The target is a carboxypeptidase regulatory-like domain-containing protein from an unclassified Bordetella.

Target sequence: MKKPSGRMAGTVAAMALAVAGFMTTAYAQTDGLPTIYSRGQISYTSGGVGQDEEQAFEREAPNWPLALQFSGVGGEFIADVHVSIIKRDGTKVLEAVSQGPFMLVKLPPGAYTLHVAYKHQEQQKNVNISGHASAAFRWNVQ

Starting antibody Fv, with heavy (HC) and light (LC) chains each numbered sequentially: VH: QVQLVQSGAEVKKPGASVKVSCKASGYDFIVFKFNWVRQAPGQGLEWIGWINALNGRTKYNEKFKGRVTMTRDTSISTAYMELSRLRSDDTAVYYCATRYVFGPGELRYWGQGTLVTVSS VL: DIQMTQSPSSLSASVGDRVTITCKASQNIRNYLAWFQQKPGKAPKALIYSASRLQSGVPSRFSGSGSGTDFTLTISSLQPEDFATYYCQQDYNLSYTFGQGTKLEIK

A model of the two together, with the target as the first chain:
């Protein structure tokens, strides 16, 4: 995960082999959620494959500033959605790939643009986060 | 404004089936989990089950498993509950109630209720 | 299954009284507890979510408290429109279990 300035000045955060651009794993005991990845004030987790994990995401989602769901138009489970979250000033605060139909993101309050892509089909949505926000994205998978 | 509008009252004989509909408007249908809750005359609220509008997955109260089927049709933003092998003690008002899949867990939006009367 | 037990089953009170209704869960449900009000012939109305958070448009005389297994709904100064049946509901395990209800009647 590239970071605070992934391909920023000096290209330090661009997934370069160089020492920058990664999120550290925070080992949190959040029964049922998959690994939570963190850097500074930004965290995310993704999954929801299987009944137990789906239940955990649904239960915990209200405690997260941003909750995302991804599906086909017929309700198909979708993973491997490329997610970029960008502040109003153009700063990319998160770049991640979903590991199932759900993603939870912790980030500071503010206005953001969500860019999501599944198999090169791109969508975007503006969100304003002041406590909890959610968004759903659908694709034609056939 | 989220609105849930249910099908009208039904009178059934023992052994029959009933299918109640719940049409949602005012928001994106697939972000809801649709719960069905019933209330017999003079009694409390009894949870029957839910269907996730996104993926069609269901969970049923064990009391009703084997007699209840929940479905949805995303093209018309409608959830359904079918209860079979009706008995007189199935006489109740049947409510649909929704929560956002990722919102707080309370059932925030309720339909108007559908009275189902089972009598011989 | 998580069982929810309300106390009392019924209660008589006067306008202006402070009223408390309790709900006990058979296991730890953290704060995944909601309170509903229901008047005759009407669908239930959400009052409190997440144990203590007041729903929009609900008067501030309603409050909720508790966590884990023991929860309380309080009406600080009862009004004529508060005579109704009250239910608690848990959603910790995404099976919506209701308490049996508490009927609040005018004295």
């Amino acid at each position: 995960m590239k970071k605070p300035s992934g391909r920023m000045a000096g290209t330090v955060a661009a997934m370069a082999l160089a020492v920058a651009g990664f999120m550290t794993t925070a080992y949190a005991q959040t029964d049922g959620l998959p690994t939570i990845y963190s850097r500074g004030q930004i965290s995310y987790t993704s999954g929801g494959v299987g009944q137990d994990e789906e239940q955990a995401f649904e239960r915990e989602a209200p405690n997260w500033p941003l909750a995302l769901q991804f599906s086909g138009v017929g309700g198909e489970f979708i993973a491997d959605v490329h997610v970029s979250i960008i502040k109003r000033d153009g700063t990319k605060v998160l770049e991640a790939v979903s590991q199932g139909p759900f993603m939870l993101v912790k980030l500071p309050p503010g206005a953001y643009t969500l860019h999501v892509a599944y198999k090169h089909q791109e969508q975007q949505k503006n969100v304003n986060i002041s406590g909890h926000a959610s968004a759903a994205f659908r694709w034609n998978v056939q | 404004q989220v609105q849930l509008v249910q099908s009208g009252a039904e009178v059934k004989k023992p052994g029959a089936s009933v299918k109640v509909s719940c049409k949602a408007s005012g928001y994106d249908f697939i972000v809801f989990k649709f719960n069905w809750v019933r209330q017999a005359p003079g009694q409390g609220l009894e949870w029957i089950g839910w269907i996730n509008a996104l993926n069609g997955r269901t969970k049923y109260n064990e009391k009703f498993k084997g007699r209840v089927t929940m479905t949805r049709d995303t093209s018309i933003s409608t959830a359904y509950m079918e209860l079979s092998r009706l008995r007189s003690d199935d006489t109740a008002v049947y409510y649909c109630a929704t929560r956002y899949v990722f919102g707080p867990g309370e059932l925030r939006y309720w339909g108007q209720g559908t009275l189902v009367t089972v009598s011989s | 299954d998580i069982q929810m037990t309300q106390s009392p089953s019924s209660l008589s009170a006067s306008v202006g009284d402070r009223v408390t209704i309790t709900c006990k869960a058979s296991q730890n449900i953290r704060n995944y507890l909601a309170w509903f009000q229901q008047k005759p012939g009407k669908a239930p109305k959400a009052l409190i979510y997440s144990a203590s958070r007041l729903q929009s448009g609900v008067p501030s005389r309603f409050s909720g408290s508790g966590s884990g297994t023991d929860f309380t709904l309080t009406i600080s100064s009862l009004q004529p429109e508060d005579f109704a049946t009250y239910y608690c509901q848990q959603d910790y395990n995404l099976s919506y279990t209701f308490g049996q209800g508490t009927k609040l009647e005018i004295k």

All structures here are predicted, and every binding outcome is computed from them rather than measured.

## Variant 1

What does HC F102L/G103I, in CDR-H3, do to the starting design?

Predicted binding is greatly reduced, so the start remains the template for further mutations. HC Phe102 originally rests against target Glu58, Ala61, Ala67, Leu68, Gln69 and Phe102, while HC Gly103 grazes target Pro62. The variant cannot be placed reliably, leaving no contacts to interpret. Possibly the loop needs glycine's small size or flexibility.

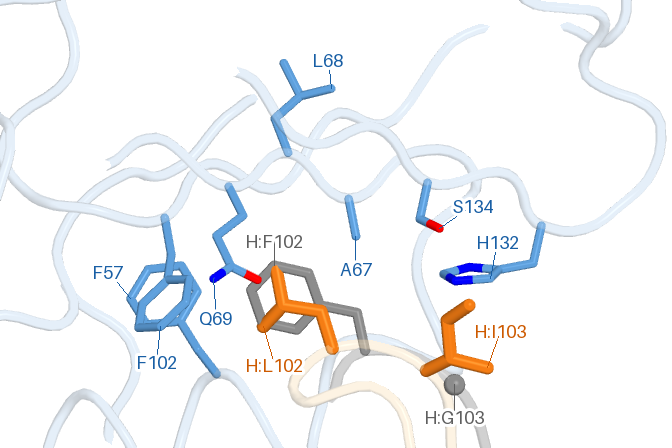
HC F102L/G103I, with old side chains gray, new ones orange, and target residues, including Phe57, Gln69 and His132, blue. Here and below, any dashes link polar atoms that lie close in one sampled model; the text goes by what most predictions agree on, which may be fewer bonds.

## Variant 2

How does HC L54M/F102L fare?

It ranks better and becomes the template. In CDR-H2, Leu54 touched target Gln69; the longer, flexible methionine also reaches Ser71, Phe77 and Phe102. HC Leu102 trades target Leu68 for Phe57 and keeps the backbone hydrogen bond to His132. Neither mutation can be credited alone, but leucine's acceptance here suggests that G103I caused the earlier trouble.

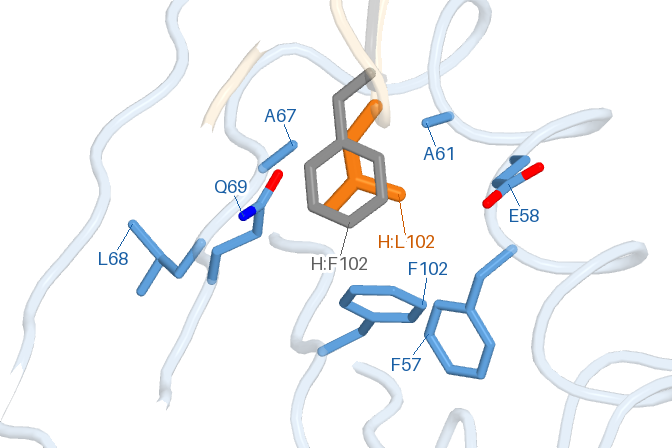
HC F102L among target Phe57, Ala61, Ala67, Leu68 and Phe102.

## Variant 3

What follows from HC L102Y?

The variant is predicted to bind more weakly. Tyrosine retains target Ala67, Gln69 and the backbone bond to His132, but loses Phe57, Glu58, Ala61 and Phe102. Its long, hydroxyl-tipped ring probably fits this largely nonpolar patch less well than leucine.

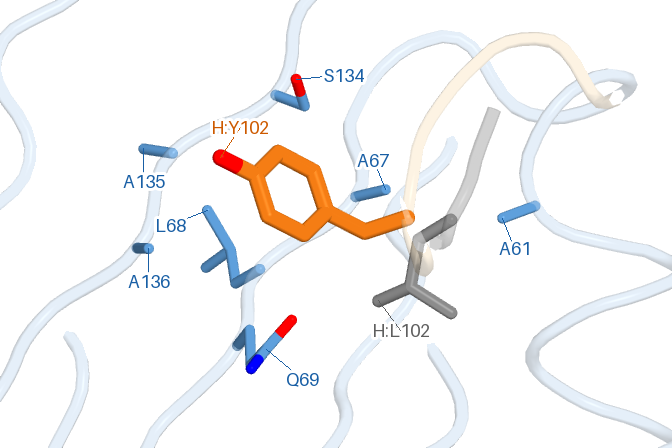
HC L102Y beside target Ala61, Ala67 and Gln69.

## Variant 4

Does HC Y100E, adding an acid to CDR-H3, matter?

Predicted binding is essentially unchanged, and the template keeps tyrosine. HC Tyr100 has no lasting target contact, and glutamate only brushes target Ser134. Some contacts shift elsewhere, but this side chain seems peripheral.

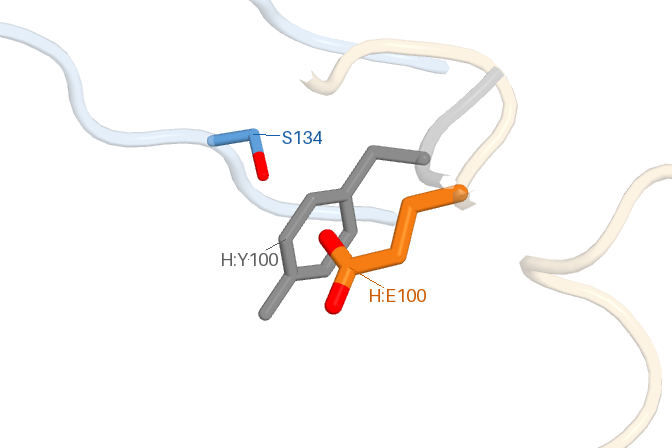
HC Y100E near target Ser134.

## Variant 5

How does HC K33R, exchanging positive residues in CDR-H1, compare?

It is disfavored by the calculation. Both residues form a salt bridge with target Glu58, so that contact does not explain the decline. The broader arginine may shift the interface: LC Arg30 now approaches the similarly charged target Arg59, although that also happened harmlessly with HC Y100E.

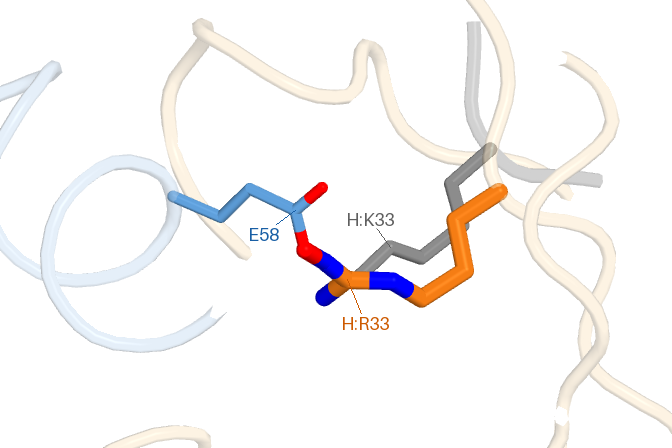
HC K33R with target Glu58.

## Variant 6

What happens when HC V31M accompanies LC L94T?

The pair is predicted to be tolerated, without enough change to replace the template. HC Val31 skims target Gln69 and Ala136, whereas methionine lies along Ser134, Ala135 and Ala136. In CDR-L3, the smaller Thr94 keeps target Gln55 but gives up Glu58. A gain and a loss may cancel, or both may be minor.

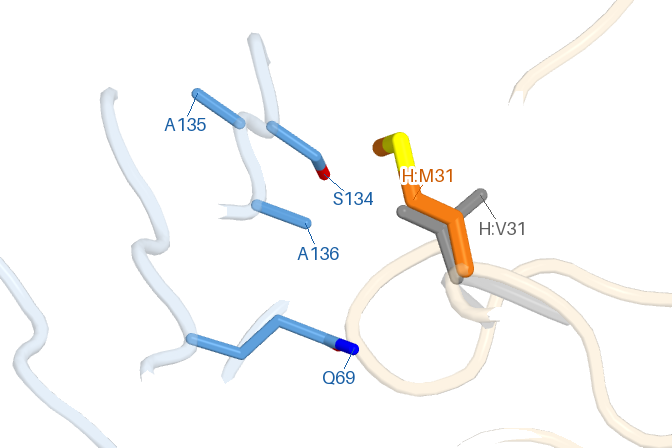
HC V31M alongside target Gln69, Ser134, Ala135 and Ala136.

## Variant 7

What is the effect of LC R30Y in CDR-L1?

It ranks worse. LC Arg30 forms a salt bridge with target Glu60, while tyrosine finds no consistent partner. Losing the charge pair is the likely cost.

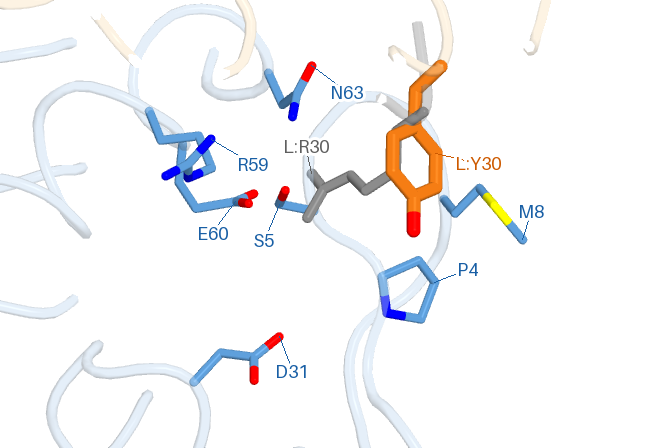
LC R30Y with target residues including Arg59, Glu60 and Asn63.

## Variant 8

Where does HC V31L/V101H stand against the template?

Predicted binding is reduced. HC Leu31 reaches target Ala135 and Ala136. In CDR-H3, His101 keeps valine's contact with target Glu58, adds Phe102, and hydrogen-bonds to Glu58 and Gln69. However, HC Met54 loses target Phe77, and HC Arg57 loses target Gln51. The larger residues may displace CDR-H2, though the contacts offer no clear explanation.

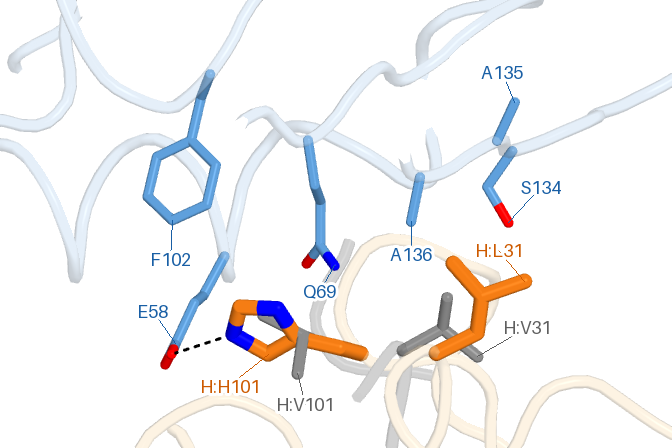
HC V31L/V101H facing target Glu58, Gln69, Phe102 and Ala136.

## Variant 9

How does CDR-H3 respond to HC L102W/G103E?

The pair is predicted to be severely damaging. Where Leu102 was well packed and Gly103 lay lightly against target Pro62 and His132, no dependable binding arrangement emerges. Tryptophan may be too large, glycine may be needed, or both. The similar result in Variant 1 casts suspicion on replacing glycine.

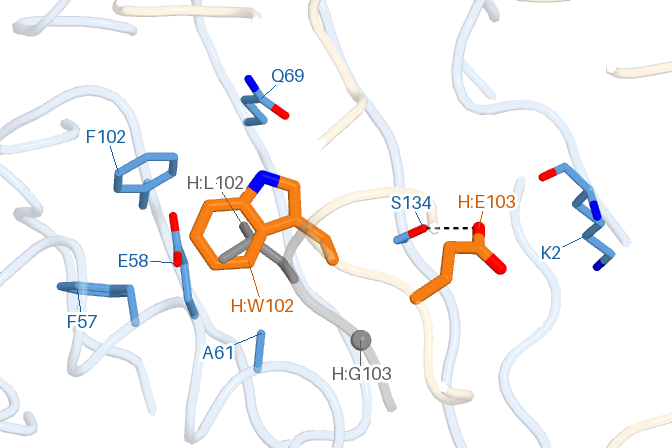
HC L102W/G103E with target Phe57, Glu58, Ala61 and Phe102.

## Variant 10

What does LC Y92E do in CDR-L3?

Predicted binding is improved, making this the new template. Tyrosine made a backbone hydrogen bond to target Arg59, which glutamate only grazes here. Meanwhile, LC Leu94 gains packing against target Arg59, and LC Tyr32 shifts its packing from that residue to Asn63. The direct contact explains little, but a negative charge plausibly eases repulsion between target Arg59 and LC Arg30.

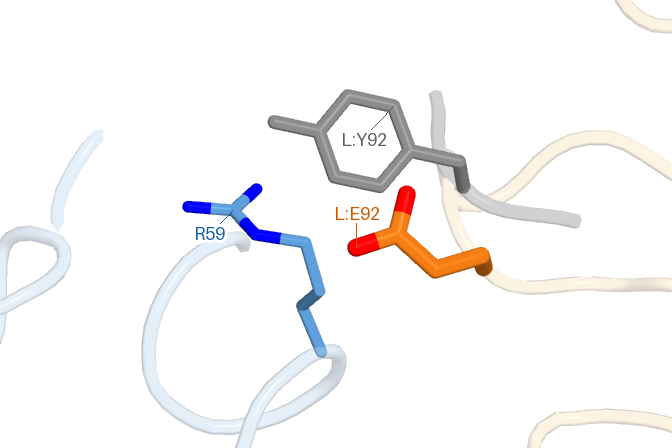
LC Y92E next to target Arg59.

## Variant 11

Does shortening a CDR-H2 side chain with HC N55A make a difference?

It ranks about the same and is not carried forward. Asparagine's hydrogen bond to target Glu54 disappears, while HC Ala55 and Met54 both pick up target Phe77. Nonpolar contact may compensate for the lost bond.

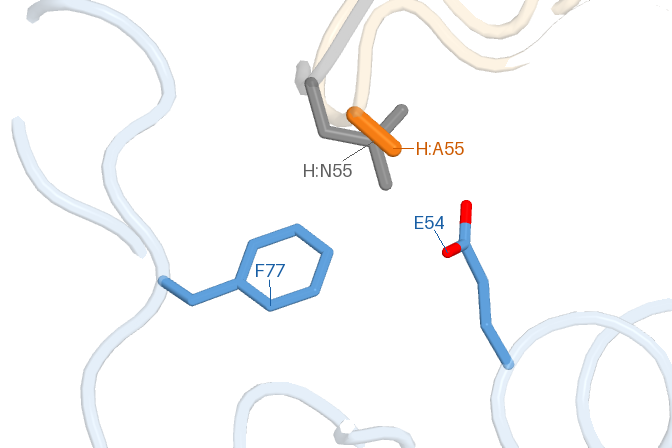
HC N55A near target Glu54 and Phe77.

## Variant 12

What comes of combining HC L102V with LC R30H?

The calculation disfavors the combination. The shorter HC Val102 keeps target Phe57, Ala61, Ala67 and Phe102, but loses Glu58, Gln69 and the backbone bond to His132. LC His30 forfeits the salt bridge to target Glu60 and scarcely meets Arg59. Either could hurt, and Variant 7 already points to the value of that bridge.

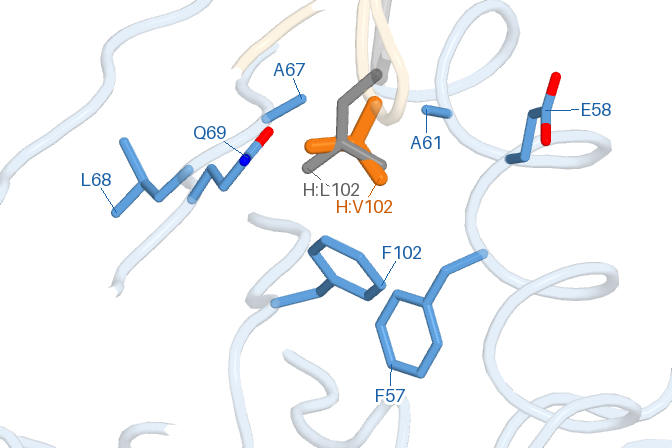
HC L102V among target Phe57, Glu58, Ala67 and Gln69.

## Variant 13

How do the larger side chains of HC I30W/N55R perform?

Predicted binding stays roughly level, and the template stands. In CDR-H1, Ile30 touches target Arg138 and makes a backbone hydrogen bond to Gln69; tryptophan exchanges these for Gly74 and Gly75. HC Arg55 replaces the hydrogen bond to target Glu54 with a salt bridge and reaches Phe77. HC Met54 also gains target Phe77 but loses Gln69, Ser71 and Gly75, so the changes may offset each other.

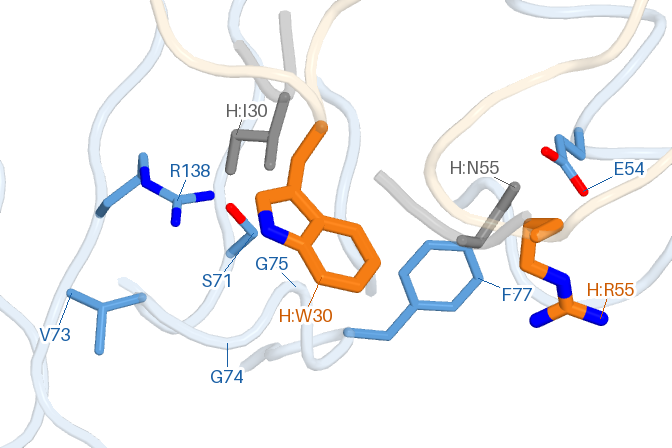
HC I30W/N55R with target Glu54, Gly74, Gly75, Phe77 and Arg138.

## Variant 14

What results from HC I30L, a swap between isomers?

This variant is predicted to bind much more tightly and becomes the template. Leucine preserves the backbone bond to target Gln69 and the packing against Arg138, while adding Gly75. Branching farther from the backbone may let it reach that loop without abandoning the contacts tryptophan lost. Still, the visible change is modest for so large a gain.

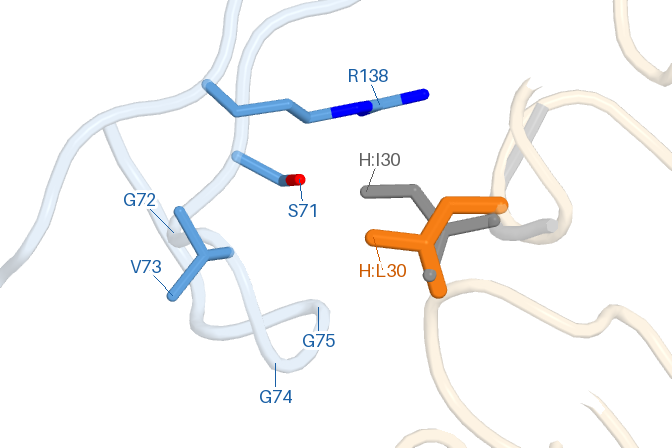
HC I30L beside target Gly74, Gly75 and Arg138.

## Variant 15

How does HC V31D fare together with LC L94Y?

The pair ranks far worse. HC Asp31 turns valine's glancing contact with target Arg138 into a salt bridge, but LC Tyr94 loses leucine's packing against target Glu58 while retaining Gln55 and Arg59. HC Leu30 also loses its backbone bond to target Gln69, and HC Lys33 its packing against target Glu58. The new charge pair apparently cannot repay this disruption, which either mutation could cause.

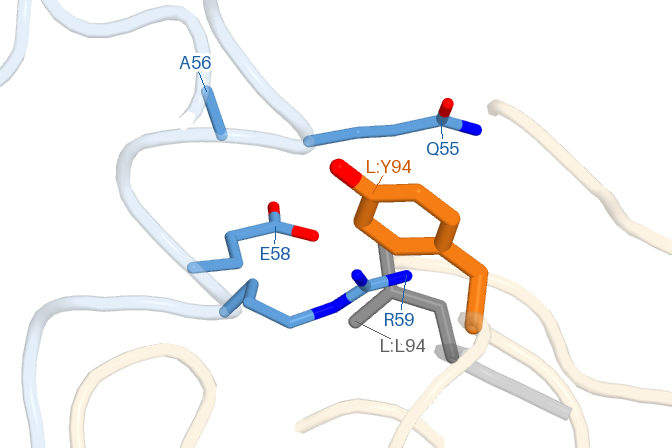
LC L94Y against target Gln55, Glu58 and Arg59.

## What the target wants

The best design is Variant 14, which carries HC I30L/L54M/F102L and LC Y92E and ranks far better than the start, with a confidently predicted interface.

Its sequence: VH: QVQLVQSGAEVKKPGASVKVSCKASGYDFLVFKFNWVRQAPGQGLEWIGWINAMNGRTKYNEKFKGRVTMTRDTSISTAYMELSRLRSDDTAVYYCATRYVLGPGELRYWGQGTLVTVSS VL: DIQMTQSPSSLSASVGDRVTITCKASQNIRNYLAWFQQKPGKAPKALIYSASRLQSGVPSRFSGSGSGTDFTLTISSLQPEDFATYYCQQDENLSYTFGQGTKLEIK

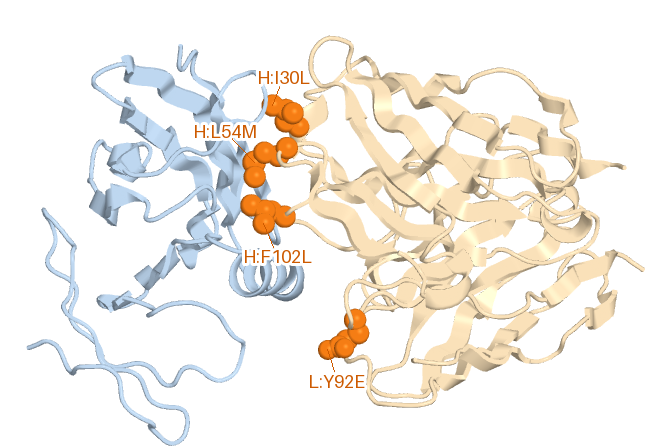
The final complex, with the target pale blue, the binder pale orange and the mutated side chains as orange spheres.

The predictions favor medium-sized nonpolar side chains at the main packing sites: HC Leu102 against target Phe57, Ala61, Ala67 and Phe102; HC Met54 across target Gln69, Ser71, Gly75, Pro101 and Phe102; and HC Leu30 against target Gly75 and Arg138.

Around these, they favor complementary charges. HC Arg57, HC Lys33 and LC Arg30 pair with target Glu54, Glu58 and Glu60, respectively. In the final model, LC Glu92 also bridges to target Arg59 and HC Asp28 to target Arg138, while LC Tyr32 and Leu94 add hydrogen bonds and packing along the target helix.

HC positions 55 and 100 appear permissive. The predictions argue against tyrosine at HC 102, arginine at HC 33 and removing the charge at LC 30. On the less direct evidence of paired mutations, they also favor keeping HC Gly103, the compact valines at HC 31 and 101, and leucine over tyrosine at LC 94.